Redesigning a nanobody against a Pseudomonas head-tail adaptor protein

The target, a Pseudomonas head-tail adaptor protein: MASSIGTREPESGELDRRITIRLREDLPVDDADLDAVFTQPRHRWAKIRAVGTAVYTDSVQTDDKITHRMWVRLLGGVTTSHEVVAGGKIYRVKRCAPWGAGKRFTLIEVEELGQQQEEGGLYG

The starting nanobody, numbered sequentially along its chain: DVQLVESGGGLVQPGGSLRLSCAASGRSISNDTVGWFRQAPGKAREFVVAIARVRRAGDAVSLEGRFTISRDNAKNTVYLQINSLRPEDTAVYYCASTSDPSRVGGTEEEDYDYWGQGTLVTVSS

The predicted pose of the binder on its target:
């Protein structure tokens, strides 16, 4: 093999960021606002890497925007209804799949949610 | 300062339902994240559910599961409806709040600044 780039499993020491994966479900309030309901937190160590300023996948849809990739040891049940909290920032899960030759890891591809501001500018 | 008072606990039979209230005073909690935690006898306090105001990003979806949480801003109150009660739901239920925007939807005790004194739910079997 001439290169091992692109599919390499994270090494043990690279899982050095603490993340919380939580389920988010929305309740309608009005056209501008929702009450979001959060359940089922799960805590994991993760490798986190940014993927440039923003990377759109092979879709023209804006909901395919990926800003970070997160690797954890194999973990089931993570869906696009989940969010990840890490380092005080909130990320929306966009894609999640087993990773590596042995599928011993899960890759979670996420979008950093917008402006985390003190007023009305809560993530969306 | 906000003060939170839980109410609505009591003795219920398995399969029943109960609505807990978290009434706030001292300031409005309409923009707070409000969470419910519970502590069963001999166990650590655990997160149940939280509600937070966020901007609409698309069509809203229904809440699923046995726990239904809602907010009544006119009464400055958050409600937790527990359906299909089971003996393992027996616990003291606490509500908690934070107005810190960096902790929106927090699932840890450390994310919350204000706590009520708790209301006991007992599910007999």
């Amino acid at each position: 093999m001439a290169s091992s780039i692109g599919t390499r499993e994270p090494e043990s020491g690279e899982l050095d960021r603490r993340i919380t994966i939580r389920l988010r479900e929305d309740l309608p309030v009005d056209d501008a606002d929702l009450d979001a309901v959060f359940t089922q937190p799960r805590h994991r160590w993760a490798k986190i890497r940014a993927v440039g300023t923003a990377v759109y996948t092979d879709s023209v849809q804006t909901d395919d925007k990926i800003t970070h990739r997160m690797w954890v040891r194999l973990l089931g049940g993570v869906t696009t209804s989940h969010e990840v909290v890490a380092g005080g920032k909130i990320y929306r899960v966009k894609r999640c799949a087993p990773w590596g030759a042995g599928k011993r890891f899960t890759l979670i591809e996420v979008e950093e949610l917008g402006q985390q501001q003190e007023e009305g500018g809560l993530y969306g | 300062d906000v003060q939170l008072v839980e109410s609505g606990g009591g003795l219920v039979q398995p399969g029943g339902s109960l609505r807990l209230s978290c009434a706030a005073s001292g300031r409005s909690i309409s923009n707070d994240t409000v969470g419910w935690f519970r502590q069963a006898p001999g166990k650590a306090r655990e997160f149940v559910v939280a509600i937070a105001r966020v901007r609409r990003a698309g069509d809203a979806v229904s809440l699923e599961g046995r726990f239904t949480i809602s907010r009544d801003n006119a009464k400055n109150t958050v409600y937790l409806q527990i359906n299909s009660l089971r003996p393992e739901d027996t616990a003291v239920y606490y509500c908690a709040s934070t107005s810190d925007p960096s902790r929106v939807g927090g699932t840890e005790e450390e994310d919350y600044d204000y706590w009520g004194q708790g209301t006991l739910v007992t599910v007999s079997s």

All structures and binding effects here were computed rather than measured, and may be mistaken.

1. Swapping arginine 55 to proline in CDR2 and glycine 106 to leucine in CDR3 likely favored complex formation. Position 55 only grazed the target either way. Gly106 had merely brushed the target's Arg22, whereas leucine packed against its Phe38 and Tyr123, and the binder's Ala52 also reached Tyr123. A greasy side chain suits those aromatic rings, though neither swap was tested alone. Both were kept.

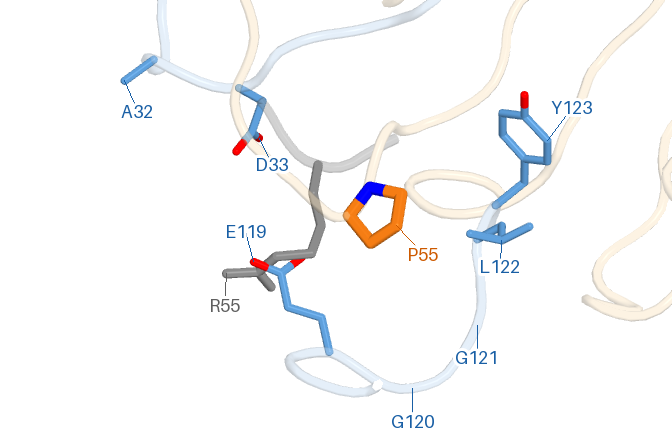
Arginine 55 to proline near the target's Ala32, Asp33 and Leu122, with the old side chain gray, the new one orange and target residues blue. Here and below, any dashes link polar atoms that lie close in one sampled model; the description keeps to bonds found in a majority of the models.

2. With alanine 52 to isoleucine in CDR2 and proline 101 to arginine in CDR3, predicted affinity rose. Ile52 preserved alanine's backbone hydrogen bond to the target's Ala36 and its contact with Tyr123. Where Pro101 had only skimmed Tyr123, arginine lay against it and hydrogen-bonded to its backbone, perhaps securing the target's tail. Both swaps were carried forward.

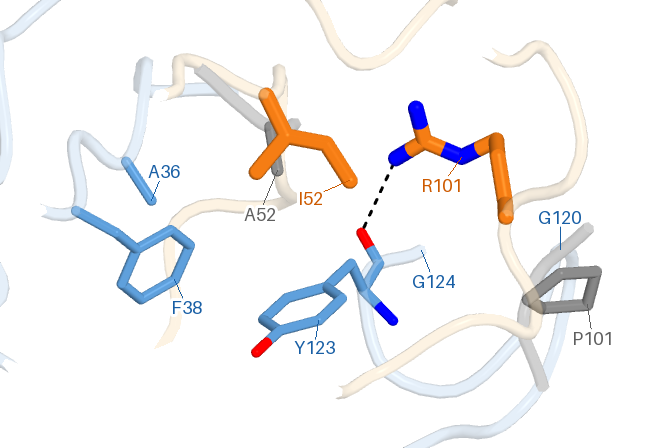
Alanine 52 to isoleucine and proline 101 to arginine, with the target's Ala36, Phe38 and Tyr123.

3. Against the running best, threonine 33 to serine and valine 34 to isoleucine in CDR1, plus serine 99 to aspartate in CDR3, likely won on binding. None of these positions touched the target consistently before or after, so contacts did not explain the gain. An effect on loop shape was possible. This mutant became the running best.

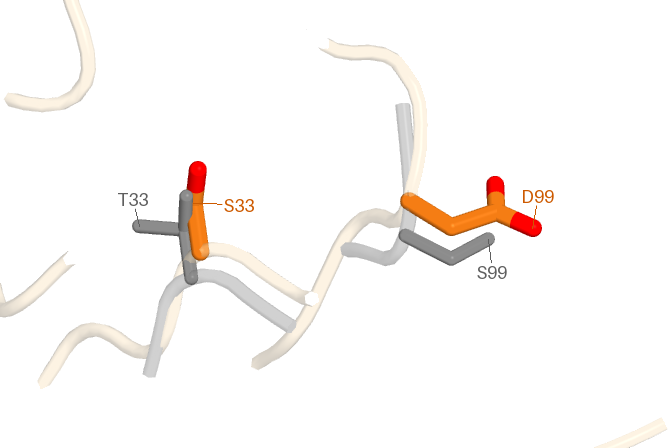
Serine 99 to aspartate and threonine 33 to serine, with no target residue close enough to draw.

4. Once proline 55 to asparagine and arginine 101 to tyrosine were introduced, the modelled interaction weakened sharply, leaving no reliable pose. In the running best, Pro55 only brushed the target's Ala32 to Leu34, and Arg101 now only grazed Leu122 and Tyr123. Such light contacts hardly explained the drop, though proline's rigidity may have mattered.

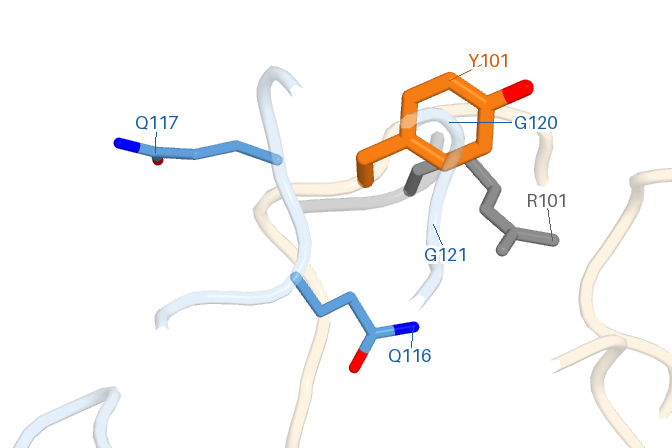
Arginine 101 to tyrosine, with the target's Gln116, Gln117, Gly120 and Gly121.

5. Three CDR2 swaps, arginine 53 to asparagine, valine 54 to aspartate and glycine 58 to alanine, likely disfavored complex formation heavily. No dependable pose emerged. Gly58 had been peripheral, but Arg53 had formed a salt bridge with the target's Asp35, and Val54 had nestled among Leu34, Ala36 and Tyr123. Removing that positive charge while pushing a negative one into a nonpolar spot was plausibly costly.

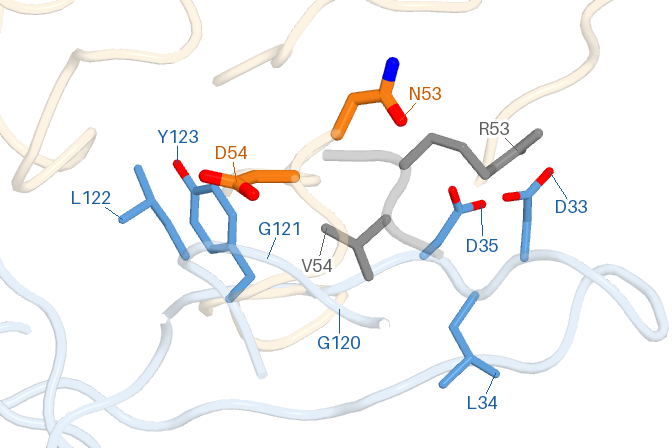
Valine 54 to aspartate and arginine 53 to asparagine, overlaid on the earlier pose, with the target's Asp33, Leu34, Asp35 and Tyr123.

6. With arginine 56 to tyrosine in CDR2 and valine 104 to glutamine in CDR3, expected affinity fell steeply. Tyr56 retained the backbone bond to the target's Ala32 but lost arginine's hydrogen bond to the Asp30 backbone and its contact with Asp31. A neutral ring probably suited this acidic turn less well. Gln104 still touched the target's Ile90 but no longer Gly88.

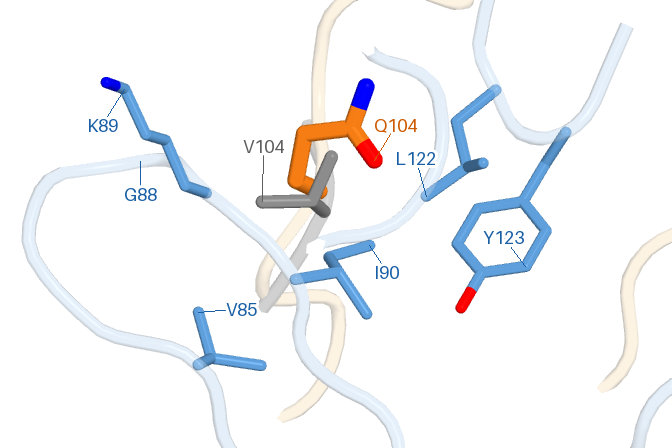
Valine 104 to glutamine, with the target's Val85, Gly88, Lys89 and Ile90.

7. Against the running best, proline 55 to arginine and arginine 101 to proline likely lost on binding by a wide margin. Both restored starting residues, and both positions made only glancing contacts before and after. The binder's Leu106 slipped off the target's Tyr123, hinting that these positions helped arrange the interface indirectly.

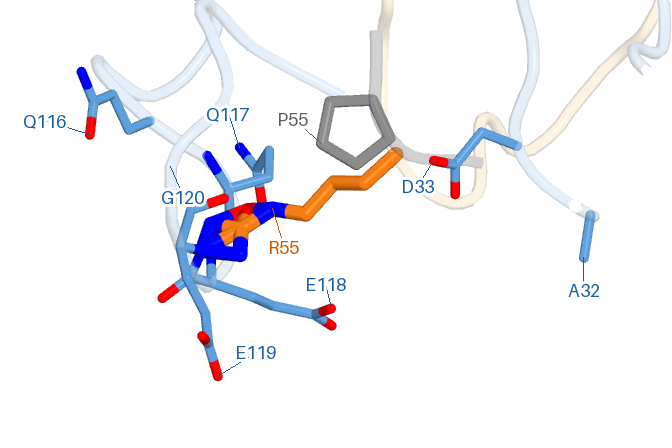
Proline 55 to arginine, with the target's Ala32, Asp33 and Gln116 through Gly120.

8. Once isoleucine 52 to proline and CDR3's arginine 103 to phenylalanine were introduced, the predicted interaction weakened drastically, with no trustworthy pose. Ile52 had paired its backbone with the target's Ala36 and packed against Phe38 and Tyr123, while Arg103's backbone had bonded to Tyr123. Proline lacks an amide hydrogen and fits strands poorly, so it may have broken the pairing.

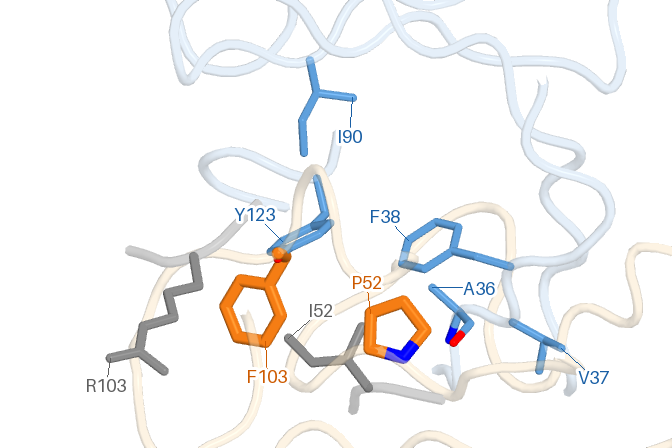
Isoleucine 52 to proline and arginine 103 to phenylalanine, overlaid on the earlier pose, with the target's Ala36, Phe38 and Tyr123.

9. Swapping isoleucine 34 to threonine, isoleucine 52 to alanine and proline 55 to glycine likely worked strongly against complex formation. The binder found no convincing placement. Its Ile34 had made no stable target contact, but trimming Ile52 removed bulk beside the target's Phe38 and Tyr123, and glycine could have loosened CDR2. Ala52 had been tolerated earlier, so the combination may have mattered.

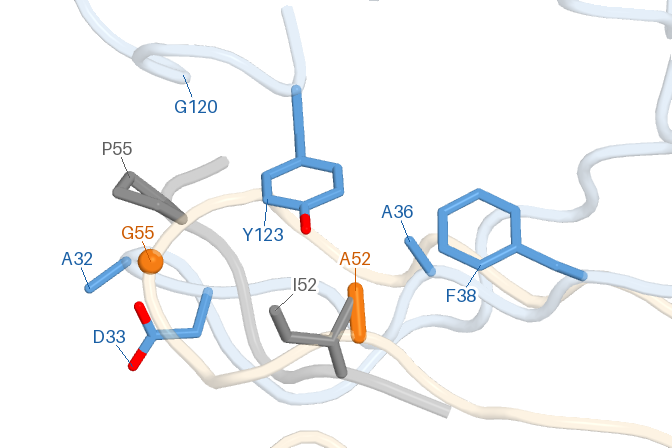
Isoleucine 52 to alanine and proline 55 to glycine, overlaid on the earlier pose, with the target's Ala32, Ala36, Phe38 and Tyr123.

10. With alanine 50 to valine in CDR2 and glutamate 108 to glycine in CDR3, affinity probably decreased. Val50 kept the backbone bond to the target's Phe38 and added packing against it, but the binder's Leu106 lost both Phe38 and Tyr123, perhaps crowded out. Glycine also gave up Glu108's hydrogen bond to the target's His43.

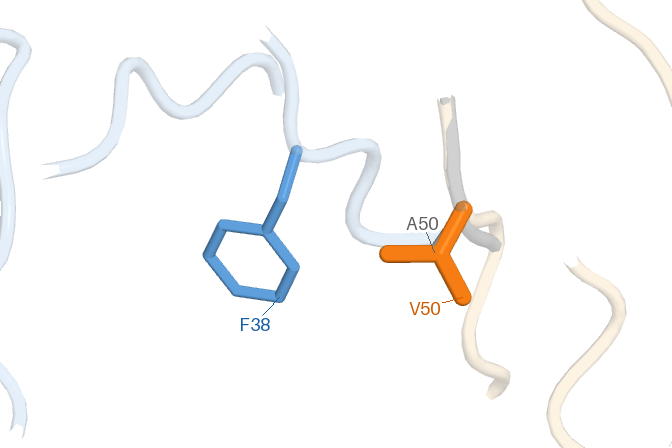
Alanine 50 to valine beside the target's Phe38.

11. Against the running best, isoleucine 51 to alanine, arginine 56 to lysine and leucine 106 to methionine likely lost badly on binding. In CDR2, Ala51 no longer reached the target's Val37, and Lys56 missed Asp30 and Asp31, suggesting that charge alone could not replace arginine's reach. Flexible Met106 held no lasting contact where leucine had met both aromatic rings.

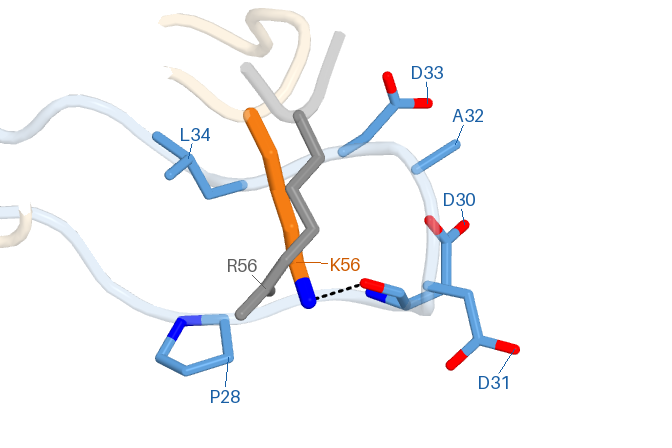
Arginine 56 to lysine along the target's Asp30 through Leu34.

12. Once glycine 58 to asparagine and leucine 106 to tyrosine were introduced, the computed interaction weakened greatly. Position 58 lost only a faint touch on the target's Leu34. Tyr106 kept Phe38 but lost Tyr123, which also parted from the binder's Ile52. With glycine and methionine missing Tyr123 too, leucine's branched shape seemed the better fit.

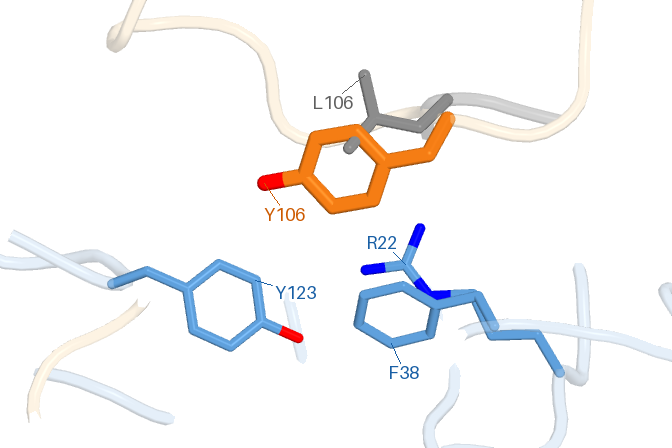
Leucine 106 to tyrosine, with the target's Arg22, Phe38 and Tyr123.

13. Swapping alanine 50 to methionine, isoleucine 52 to tyrosine and arginine 101 to serine likely disfavored complex formation severely, and no credible pose remained. Arg101 had made only light contact, but Ala50 and Ile52 had paired with the target's backbone at Phe38 and Ala36. Enlarging both may have overfilled the space around Phe38.

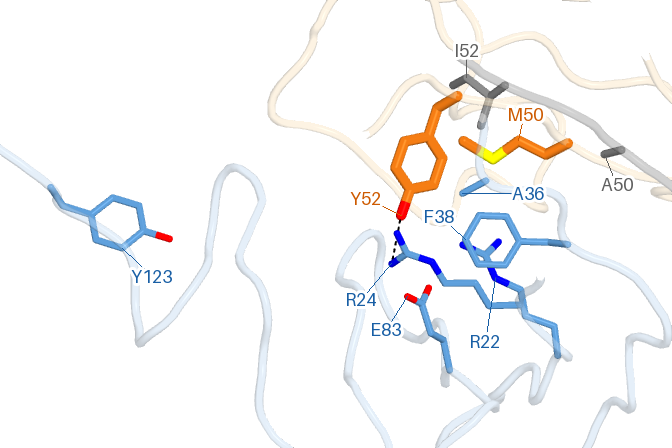
Isoleucine 52 to tyrosine and alanine 50 to methionine, with the target's Ala36, Phe38 and Tyr123.

14. With arginine 53 to asparagine, arginine 103 to tyrosine and valine 104 to isoleucine, predicted affinity dropped a long way. Asn53 traded the salt bridge to the target's Asp35 for neutral hydrogen bonds. Tyr103 bonded to the target's Arg22 and Arg24 and packed against Phe38, Ile90 and Tyr123, but the binder's Ile52 lost both rings. Ile104 gained the target's Lys89 while losing its backbone bond to Arg22. The new contacts apparently displaced more useful ones.

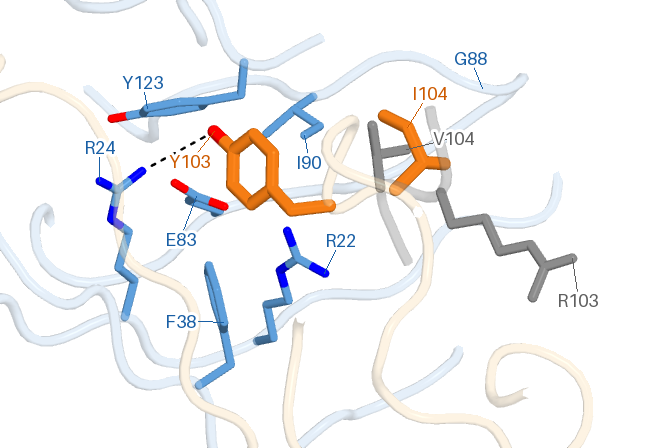
Valine 104 to isoleucine and arginine 103 to tyrosine, with the target's Arg22, Arg24, Phe38, Ile90 and Tyr123.

15. Against the running best, valine 54 to threonine and proline 55 to serine likely lost heavily on binding. Thr54 gained a hydrogen bond to the backbone of the target's Tyr123 but stopped packing on Ala36. Ser55 stayed peripheral, yet the binder's neighboring Arg56 let go of the target's Ala32. A more polar, flexible CDR2 may have sat less snugly.

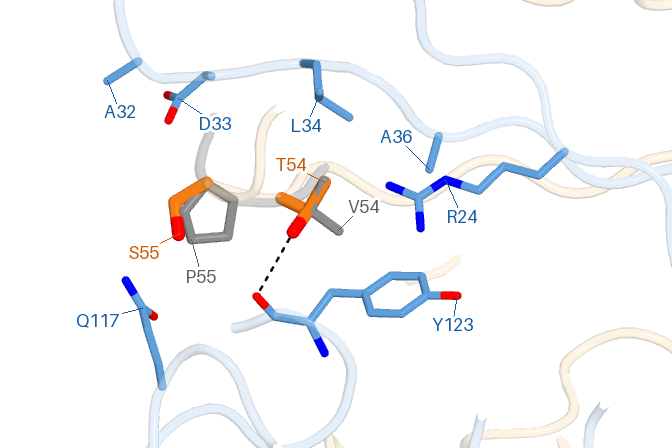
Valine 54 to threonine and proline 55 to serine, with the target's Ala32, Leu34, Ala36 and Tyr123.

16. Once alanine 50 to leucine, isoleucine 52 to tyrosine and arginine 56 to asparagine were introduced, the expected interaction became far weaker, with no well-defined pose. Extra bulk again landed beside the target's Phe38, and short, neutral asparagine was unlikely to span Asp30 to Leu34 as Arg56 had.

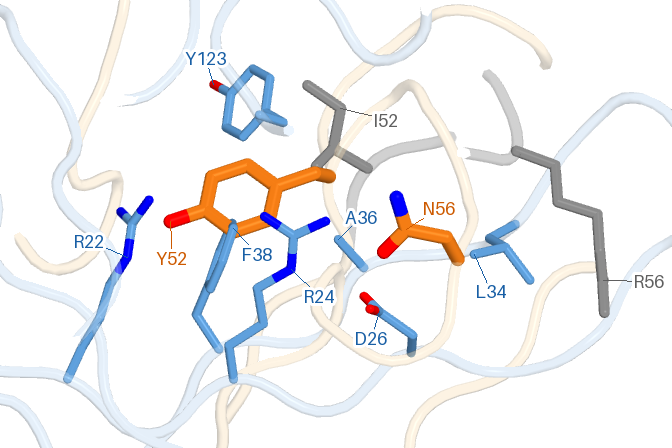
Arginine 56 to asparagine and isoleucine 52 to tyrosine, overlaid on the earlier pose, with the target's Leu34, Ala36, Phe38 and Tyr123.

17. Swapping arginine 56 to tyrosine and arginine 101 to lysine likely disfavored complex formation strongly. Tyr56 kept its backbone bond to the target's Ala32, but lost the bond to Asp30 and packed only against Leu34. Lys101 brushed the target's Glu119 instead of Leu122 and Tyr123. As at position 56, preserving a positive charge did not appear sufficient.

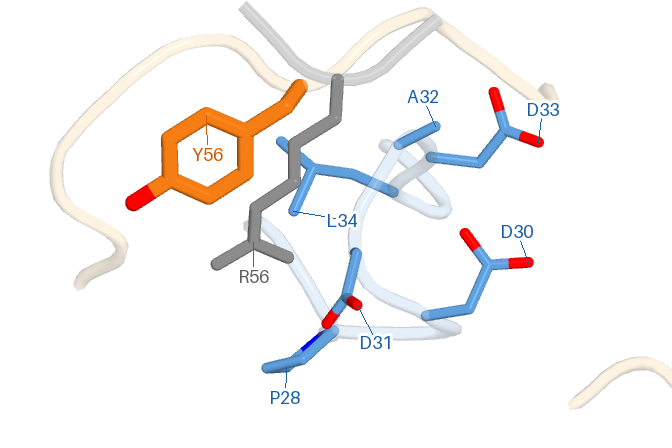
Arginine 56 to tyrosine along the target's Asp30 through Leu34.

The overall best was mutant 3, predicted to bind far better than the start, with a confidently modelled interface. It carried Ser33, Ile34, Ile52, Pro55, Asp99, Arg101 and Leu106.

Its sequence: DVQLVESGGGLVQPGGSLRLSCAASGRSISNDSIGWFRQAPGKAREFVVAIIRVPRAGDAVSLEGRFTISRDNAKNTVYLQINSLRPEDTAVYYCASTDDRSRVGLTEEEDYDYWGQGTLVTVSS

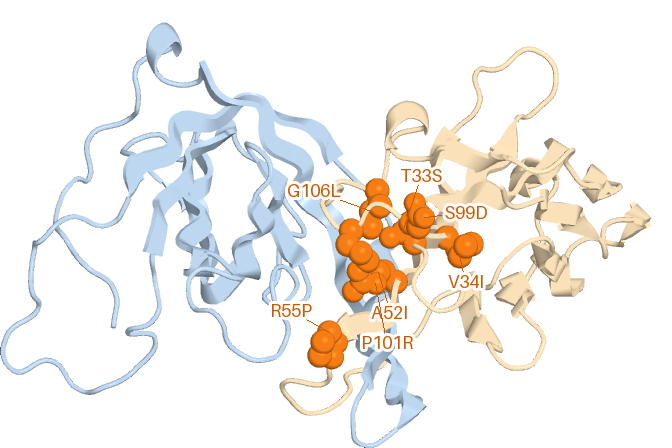
The whole final complex, with the target pale blue, the binder pale orange and side chains that differ from the start as orange spheres.

For this target, the predictions favor a CDR2 that pairs backbones with the target's Ala32, Leu34, Ala36 and Phe38. Its side chains should be small at 50, branched and nonpolar at 51, 52 and 54, and arginine at 53 and 56, facing the target's Asp35 and the acidic turn at Asp30. Framework Phe47 and residues 60 to 63 extend the contact surface.

In CDR3, they favor Leu106 against the target's Phe38 and Tyr123, Val104 by Ile90, Glu108 by His43, and backbone bonds from binder residues 103 to 105 to the target's Tyr123 and Arg22. The binder's Pro55 and Arg101 look worth keeping despite their light contact. The models argue against bulk at 50, proline or tyrosine at 52, polar groups at 54, and replacing either arginine 53 or 56. Because swaps always came in groups, these preferences remain inferences about individual positions.